The target was a DUF3168 domain-containing protein from Proteiniclasticum, possibly a single domain of it, with the sequence: MTIDKFHEWISAALPGTWDIGSLKTGEQRLALYPGRSFINPKGIGQETSYRGHAIRILVHWNKNVLEGQIKAQETYNYIRSATGAIDSKRIIKVDMRDQEAIFMGADDSGVFEFVIDCEIIMER

The starting binder was a nanobody of 116 residues: QVQLVESGGGLVQPRGSLRLSCAASGFKFKIIRMSWYRQAPGKEREMVSTIQMQRGKTNYSDSVKGRFTISRDNAKNTVYLHMNSLKPEDTAVYYCNAETIGTDPWGQGTQVTVSS

Folding the sequences together gives this model.
């Protein structure tokens, strides 16, 4: 439902140091941001039964691009396959913006980064 | 905060060509993808083309495939839309959008008018 409840849900399943709304200093961190909706509202019902929650994840990993890619793909796959409930609200479906995590290259410190955009459709 | 400035719009004859530019300016930021959208009077804003900034992977709407080409210059944080074989139905305000880690800003838009 809220980004802090999404954080609670995903951090329980995927080990790592998770930040919300910003990226703190250090390696091997994941940051959660509000995303931009990319799902046509008419495709999920008009407004009352379901709600989309757009989430953006920055995978800020380490100086080994392969380890970063593995972590990003693990994160991507977990979200894509998610079922059940978050914050006691049933997951209707999960849409991924892209077919894979988006490679962002290295930052100024040589840390490799990836971005995952998803939209979680949930009961209200 | 990324700020976006579009340029290159104008009046052009059918089957003509035009190049739009969108320059991202402001403080340093990572841009995931930049996109062109358009909105004709009385219609909803629609995606025209996208480009992933790091890898250069592109996508196009069916209505512009084969006629429009998006490209990027990462050194300048700028994208271009090369528009060829223009048709009256391409007439619209064209908007640039950037998807960044923290915000997804829009440009102010540039008018493209295709008529004789």
């Amino acid at each position: 439902m809220t980004i802090d409840k999404f954080h609670e849900w995903i951090s329980a399943a995927l080990p790592g140091t998770w930040d919300i709304g910003s990226l703190k200093t250090g390696e091997q961190r994941l940051a959660l941001y509000p995303g931009r909706s990319f799902i046509n509202p008419k495709g999920i019902g008009q407004e009352t039964s379901y709600r989309g929650h757009a989430i953006r994840i920055l995978v800020h990993w380490n100086k080994n691009v392969l380890e970063g890619q593995i972590k990003a793909q693990e994160t991507y796959n977990y979200i894509r396959s998610a079922t059940g409930a978050i914050d006691s609200k049933r997951i209707i479906k999960v849409d991924m913006r892209d077919q894979e995590a988006i490679f962002m290259g290295a930052d100024d410190s040589g840390v490799f980064e990836f971005v995952i955009d998803c939209e979680i459709i949930m009961e209200r | 905060q990324v700020q976006l400035v579009e340029s290159g719009g104008g009046l052009v004859q059918p089957r003509g060509s035009l190049r739009l530019s969108c320059a991202a300016s402001g403080f340093k930021f990572k841009i995931i993808r930049m996109s062109w959208y358009r909105q004709a009077p009385g219609k909803e804003r629609e995606m025209v083309s996208t480009i992933q900034m790091q890898r250069g992977k592109t996508n196009y709407s069916d209505s512009v495939k084969g006629r429009f080409t998006i490209s990027r210059d990462n050194a300048k944080n700028t994208v271009y839309l090369h528009m060829n074989s223009l048709k009256p139905e391409d007439t619209a305000v064209y908007y640039c959008n950037a998807e960044t880690i923290g915000t997804d800003p829009w440009g102010q838009g540039t008018q493209v008018t295709v008529s004789s």

The site comprised target strand residues Y33, R56, L58, I102 to D107, V115 and D117, and loop residues G21, S22, R36, R97, D98 and E100. It offered three arginines, several carboxylates and stretches of hydrophobic surface. Residues are numbered sequentially along each chain, without an antibody numbering scheme. All structures and outcomes reported here came from computation, and no affinity was measured. Each design was made from, and compared with, the best one so far, termed the incumbent.

The first design, K28->V + T100->I, was predicted to leave binding about the same. Binder position 28, in CDR1, had no stable contact with either side chain. Position 100, in CDR3, kept its backbone hydrogen bond to target R56, a type of interaction that needs no particular side chain. The starting design remained the incumbent.

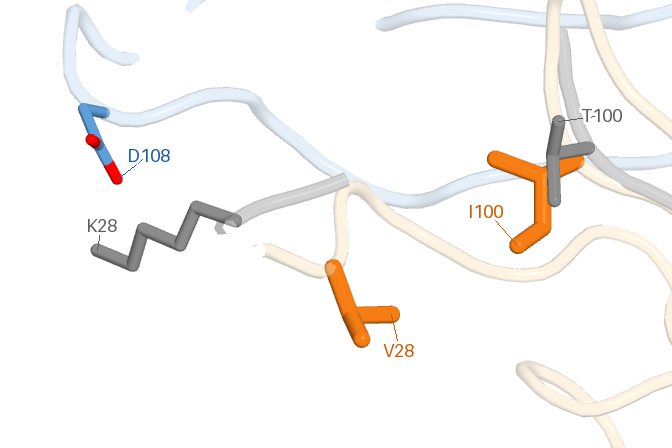
K28->V and T100->I near target D108, with old side chains in gray, new ones in orange and target residues in blue. The close-ups each come from a single predicted structure, whose polar contacts are dashed; a bond that most other predictions lack is treated as absent in the text.

E99->Q + D104->G was predicted to weaken binding greatly. In the incumbent, these CDR3 carboxylates both formed salt bridges with target R36 and R56, and E99 also reached target R97. Without them, the complex could not be modelled reliably. Loss of charge complementarity was a likely cause, although the two changes could not be separated.

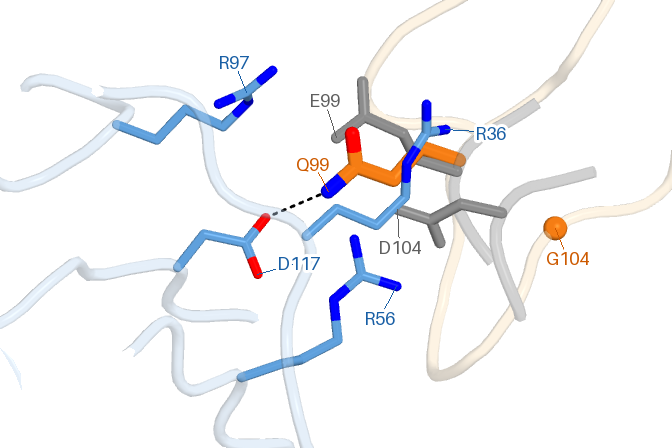
E99->Q and D104->G with target R36, R56, R97 and D117.

Q52->N, in CDR2, made no appreciable difference to predicted binding. The glutamine had only grazed target D98 and I102, and the shorter asparagine still grazed I102, so there was apparently little to lose. The change was not kept.

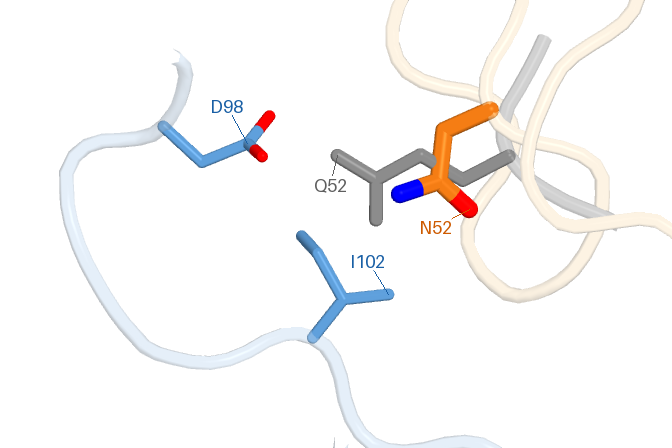
Q52->N with target D98 and I102.

With E99->Y, predicted binding weakened sharply. No dependable structure emerged, so the tyrosine's contacts were unknown. Binder D104 was still present, which suggested that it could not compensate for a glutamate that had bridged three target arginines.

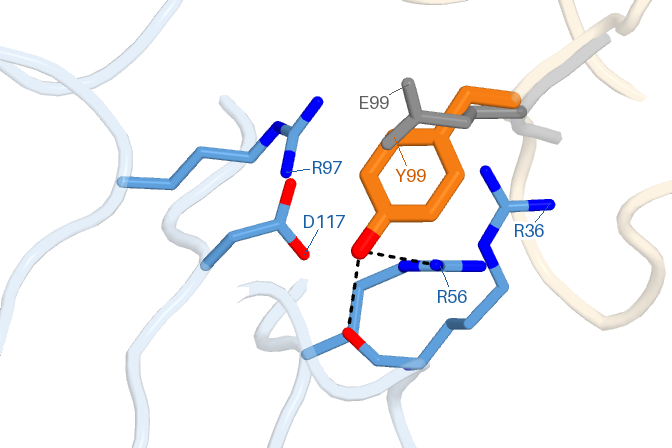
E99->Y with target R36, R56, R97 and D117.

E99->W was also predicted to weaken binding severely. The tryptophan lay against target R36, R56, R97 and D117, but could form none of the glutamate's salt bridges. Filling the space, and removing a negative charge from beside D117, did not appear to make up for them.

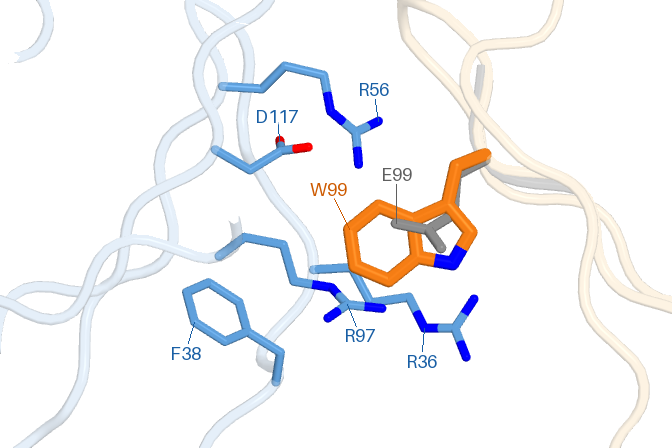
E99->W with target R36, F38, R56, R97 and D117.

R55->L was predicted to strengthen binding. This CDR2 position gave up a salt bridge with target E100 and instead packed against target F103, while neighboring binder Q54 gained contact with target G105. Covering an aromatic ring with leucine may have been worth more than the ion pair, since charged groups are costly to strip of water. This design became the incumbent.

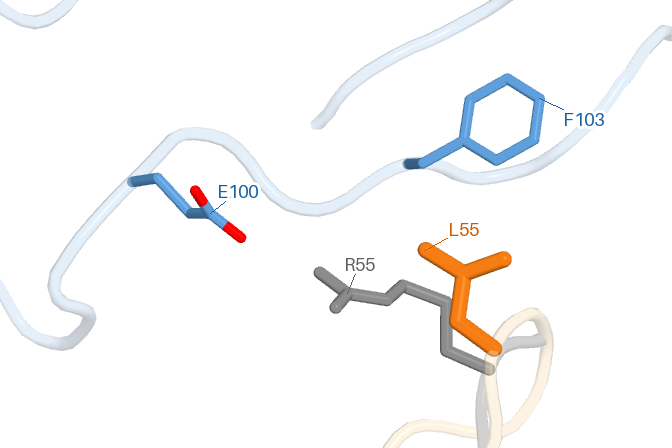
R55->L with target E100 and F103.

R33->K + G102->R strengthened predicted binding further. In CDR1, the lysine preserved the salt bridge with target D98 and remained near the like charge of target R97, but packed against target I102 instead of R97. In CDR3, the new arginine rested on target Y33, where glycine had made no lasting contact; arginine's flat, charged end suits aromatic faces. Binder K57 also gained a salt bridge with target E100, and binder I101 added contacts with target R56 and V115. Neither change could be credited alone, and both passed into the new incumbent.

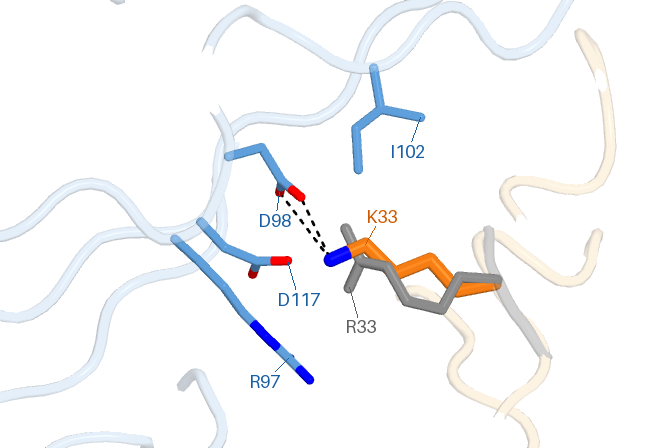
R33->K with target R97, D98, I102 and D117.

L55->M left predicted binding essentially unchanged. Methionine contacted target F103 as leucine had, suggesting that either hydrophobic side chain would serve. The bridge from binder K57 to target E100 disappeared without evident cost. Leucine was retained.

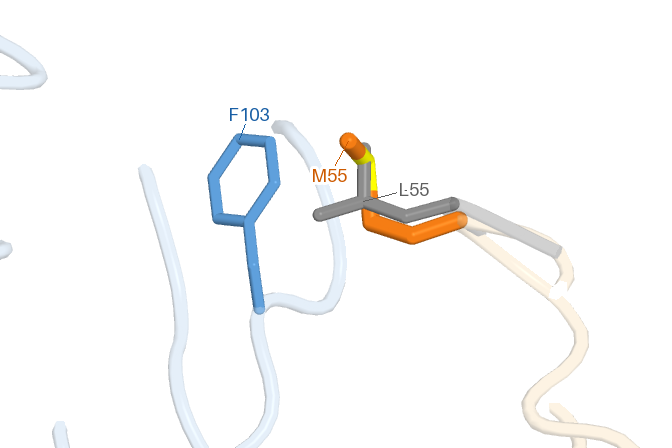
L55->M with target F103.

A large weakening of binding was predicted for D104->Y. The tyrosine still packed against target R36 and hydrogen bonded to target R56, but both salt bridges were gone. Binder I32 also lost contact with R56, and binder I101 with target V115. A neutral hydrogen bond seemed a poor replacement for a charge.

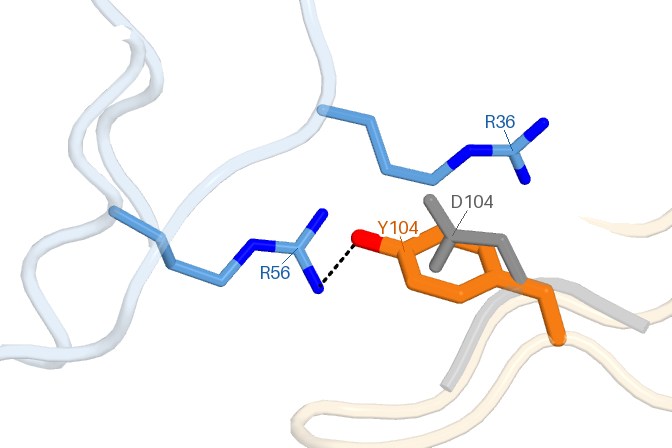
D104->Y with target R36 and R56.

D104->F likewise weakened predicted binding by a wide margin. Of the aspartate's interactions, only packing against target R36 survived. Binder I101 gained a backbone hydrogen bond to target R56, as it had with the tyrosine, but this evidently did not offset the missing salt bridges.

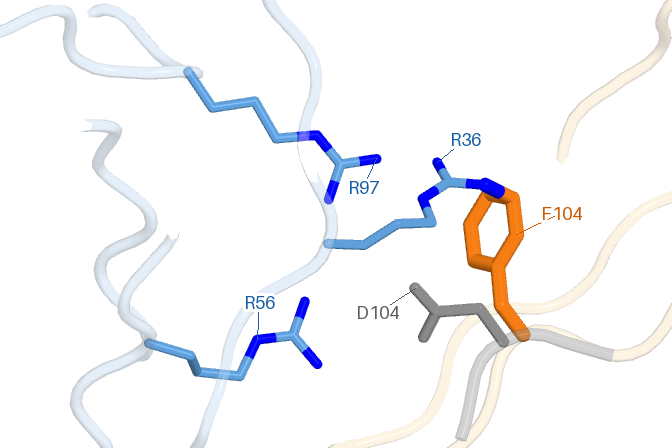
D104->F with target R36, R56 and R97.

Q54->A + R102->I was predicted to weaken binding considerably. The alanine kept contact with target F103 and M104 but no longer reached G105, and the isoleucine still touched target Y33. These modest differences did not explain so large an effect, and either change could have been responsible.

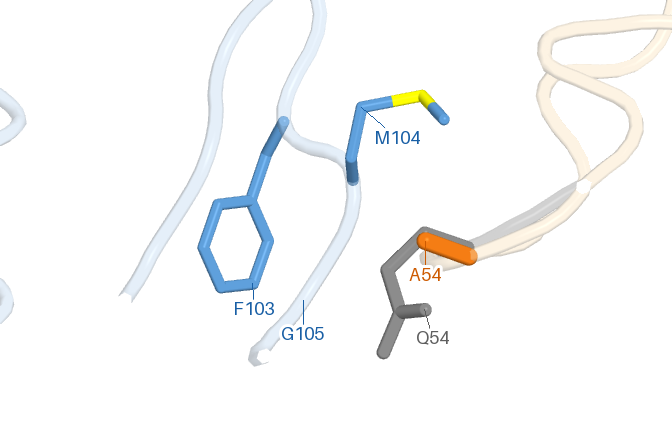
Q54->A with target F103, M104 and G105.

For D104->I, predicted binding was again much weaker. Isoleucine packed against target R36 without pairing with either arginine. Since an aliphatic side chain fared as the aromatic ones had, the missing charge was a more plausible cause than the bulk of a ring.

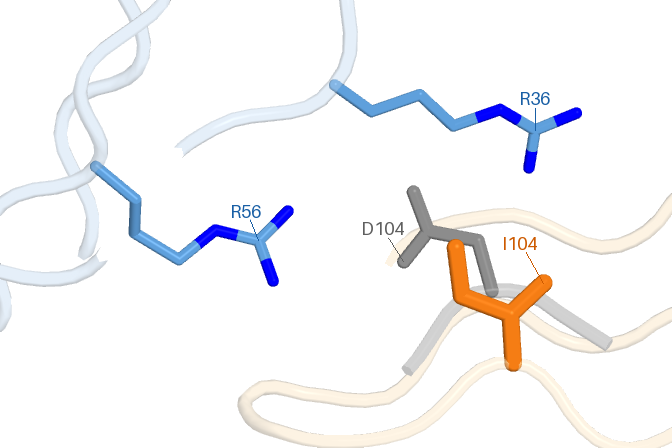
D104->I with target R36 and R56.

Q52->Y + I101->T was predicted to weaken binding drastically, and no reliable bound arrangement was found. In the incumbent, binder Q52 packed against target I102, and binder I101 against target Y33, R56, L58 and V115. A smaller, polar threonine may have served that largely hydrophobic patch poorly, or the tyrosine may have crowded its surroundings; neither change was tested alone.

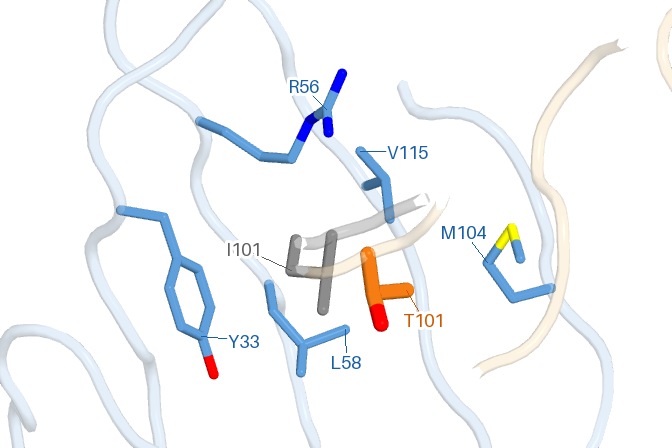
I101->T with target Y33, R56, L58, M104 and V115.

The combination E99->G + D104->Q greatly weakened predicted binding. As in the earlier design lacking both carboxylates, the binder could not be placed with confidence. Glutamine can form hydrogen bonds, but neither it nor glycine offered a negative charge to the target arginines.

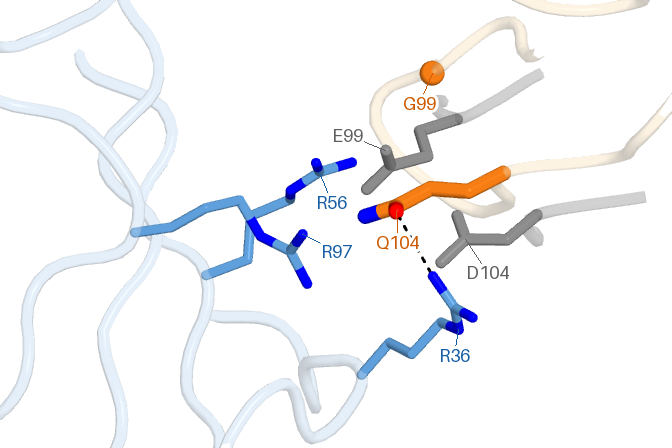
E99->G and D104->Q with target R36, R56 and R97.

N97->S + D104->T was predicted to weaken binding heavily. The serine lost the hydrogen bond that binder N97, in CDR3, had made to target R36, while the threonine only brushed R36 and formed no salt bridges. Given the single changes at binder position 104, losing the aspartate may have been sufficient, leaving the contribution of N97 unresolved.

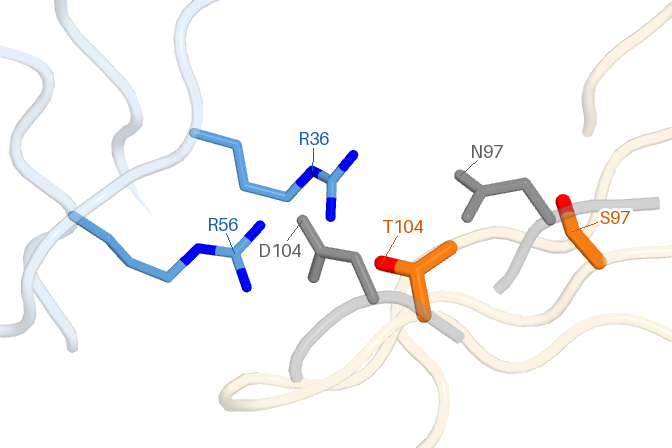
N97->S and D104->T with target R36 and R56.

K33->A was predicted to weaken binding, though less severely. Alanine lost the salt bridge with target D98 and the packing against target I102, and binder Q54 slipped from target F103 and G105 toward I102. The lysine's interactions apparently outweighed any repulsion from target R97, and it was retained.

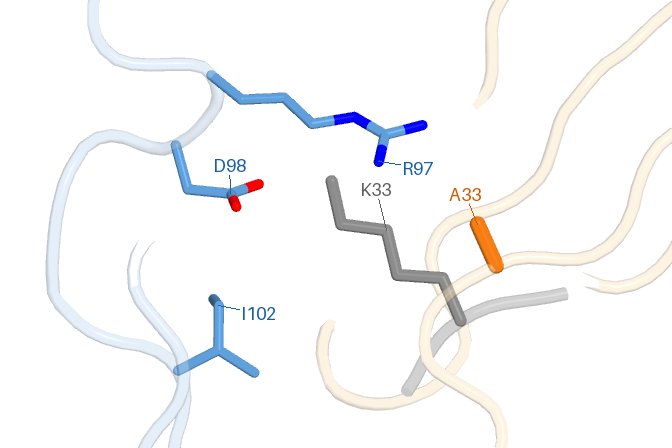
K33->A with target R97, D98 and I102.

The best design overall therefore carried R33->K + R55->L + G102->R. It was predicted to bind more strongly than the starting nanobody, through a confidently modelled interface, and had the sequence: QVQLVESGGGLVQPRGSLRLSCAASGFKFKIIKMSWYRQAPGKEREMVSTIQMQLGKTNYSDSVKGRFTISRDNAKNTVYLHMNSLKPEDTAVYYCNAETIRTDPWGQGTQVTVSS

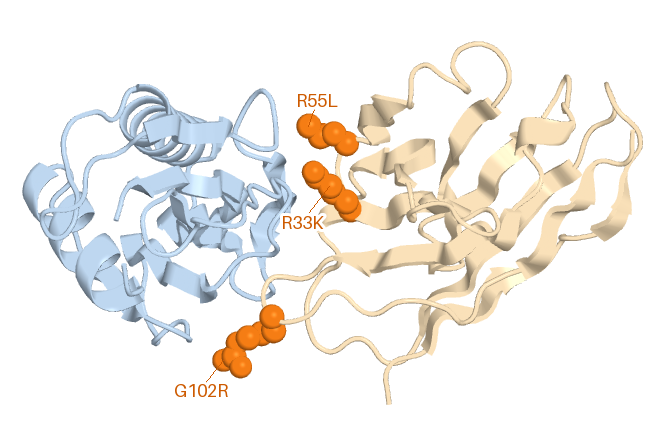
The final complex, with the target in pale blue, the binder in pale orange and side chains differing from the start as orange spheres.

Above all, the predictions favored carboxylates at binder positions 99 and 104, facing the target's cluster of R36, R56 and R97. They also favored a long, positive side chain at position 33 to pair with target D98, and leucine or methionine at position 55 to cover target F103. The preferences for binder R102 against target Y33, Q54 along target F103 to G105, I101 on the patch around target L58 and N97 beside target R36 were less certain, because each was only altered alongside another position. Binder K30 and I32 contacted target M104 but were never varied, whereas positions 28 and 100 tolerated hydrophobic replacements and position 52 tolerated asparagine. The changes to avoid were truncation of the basic residue at position 33 and, especially, exchange of either CDR3 carboxylate for a neutral side chain, even one that still packed against the arginines.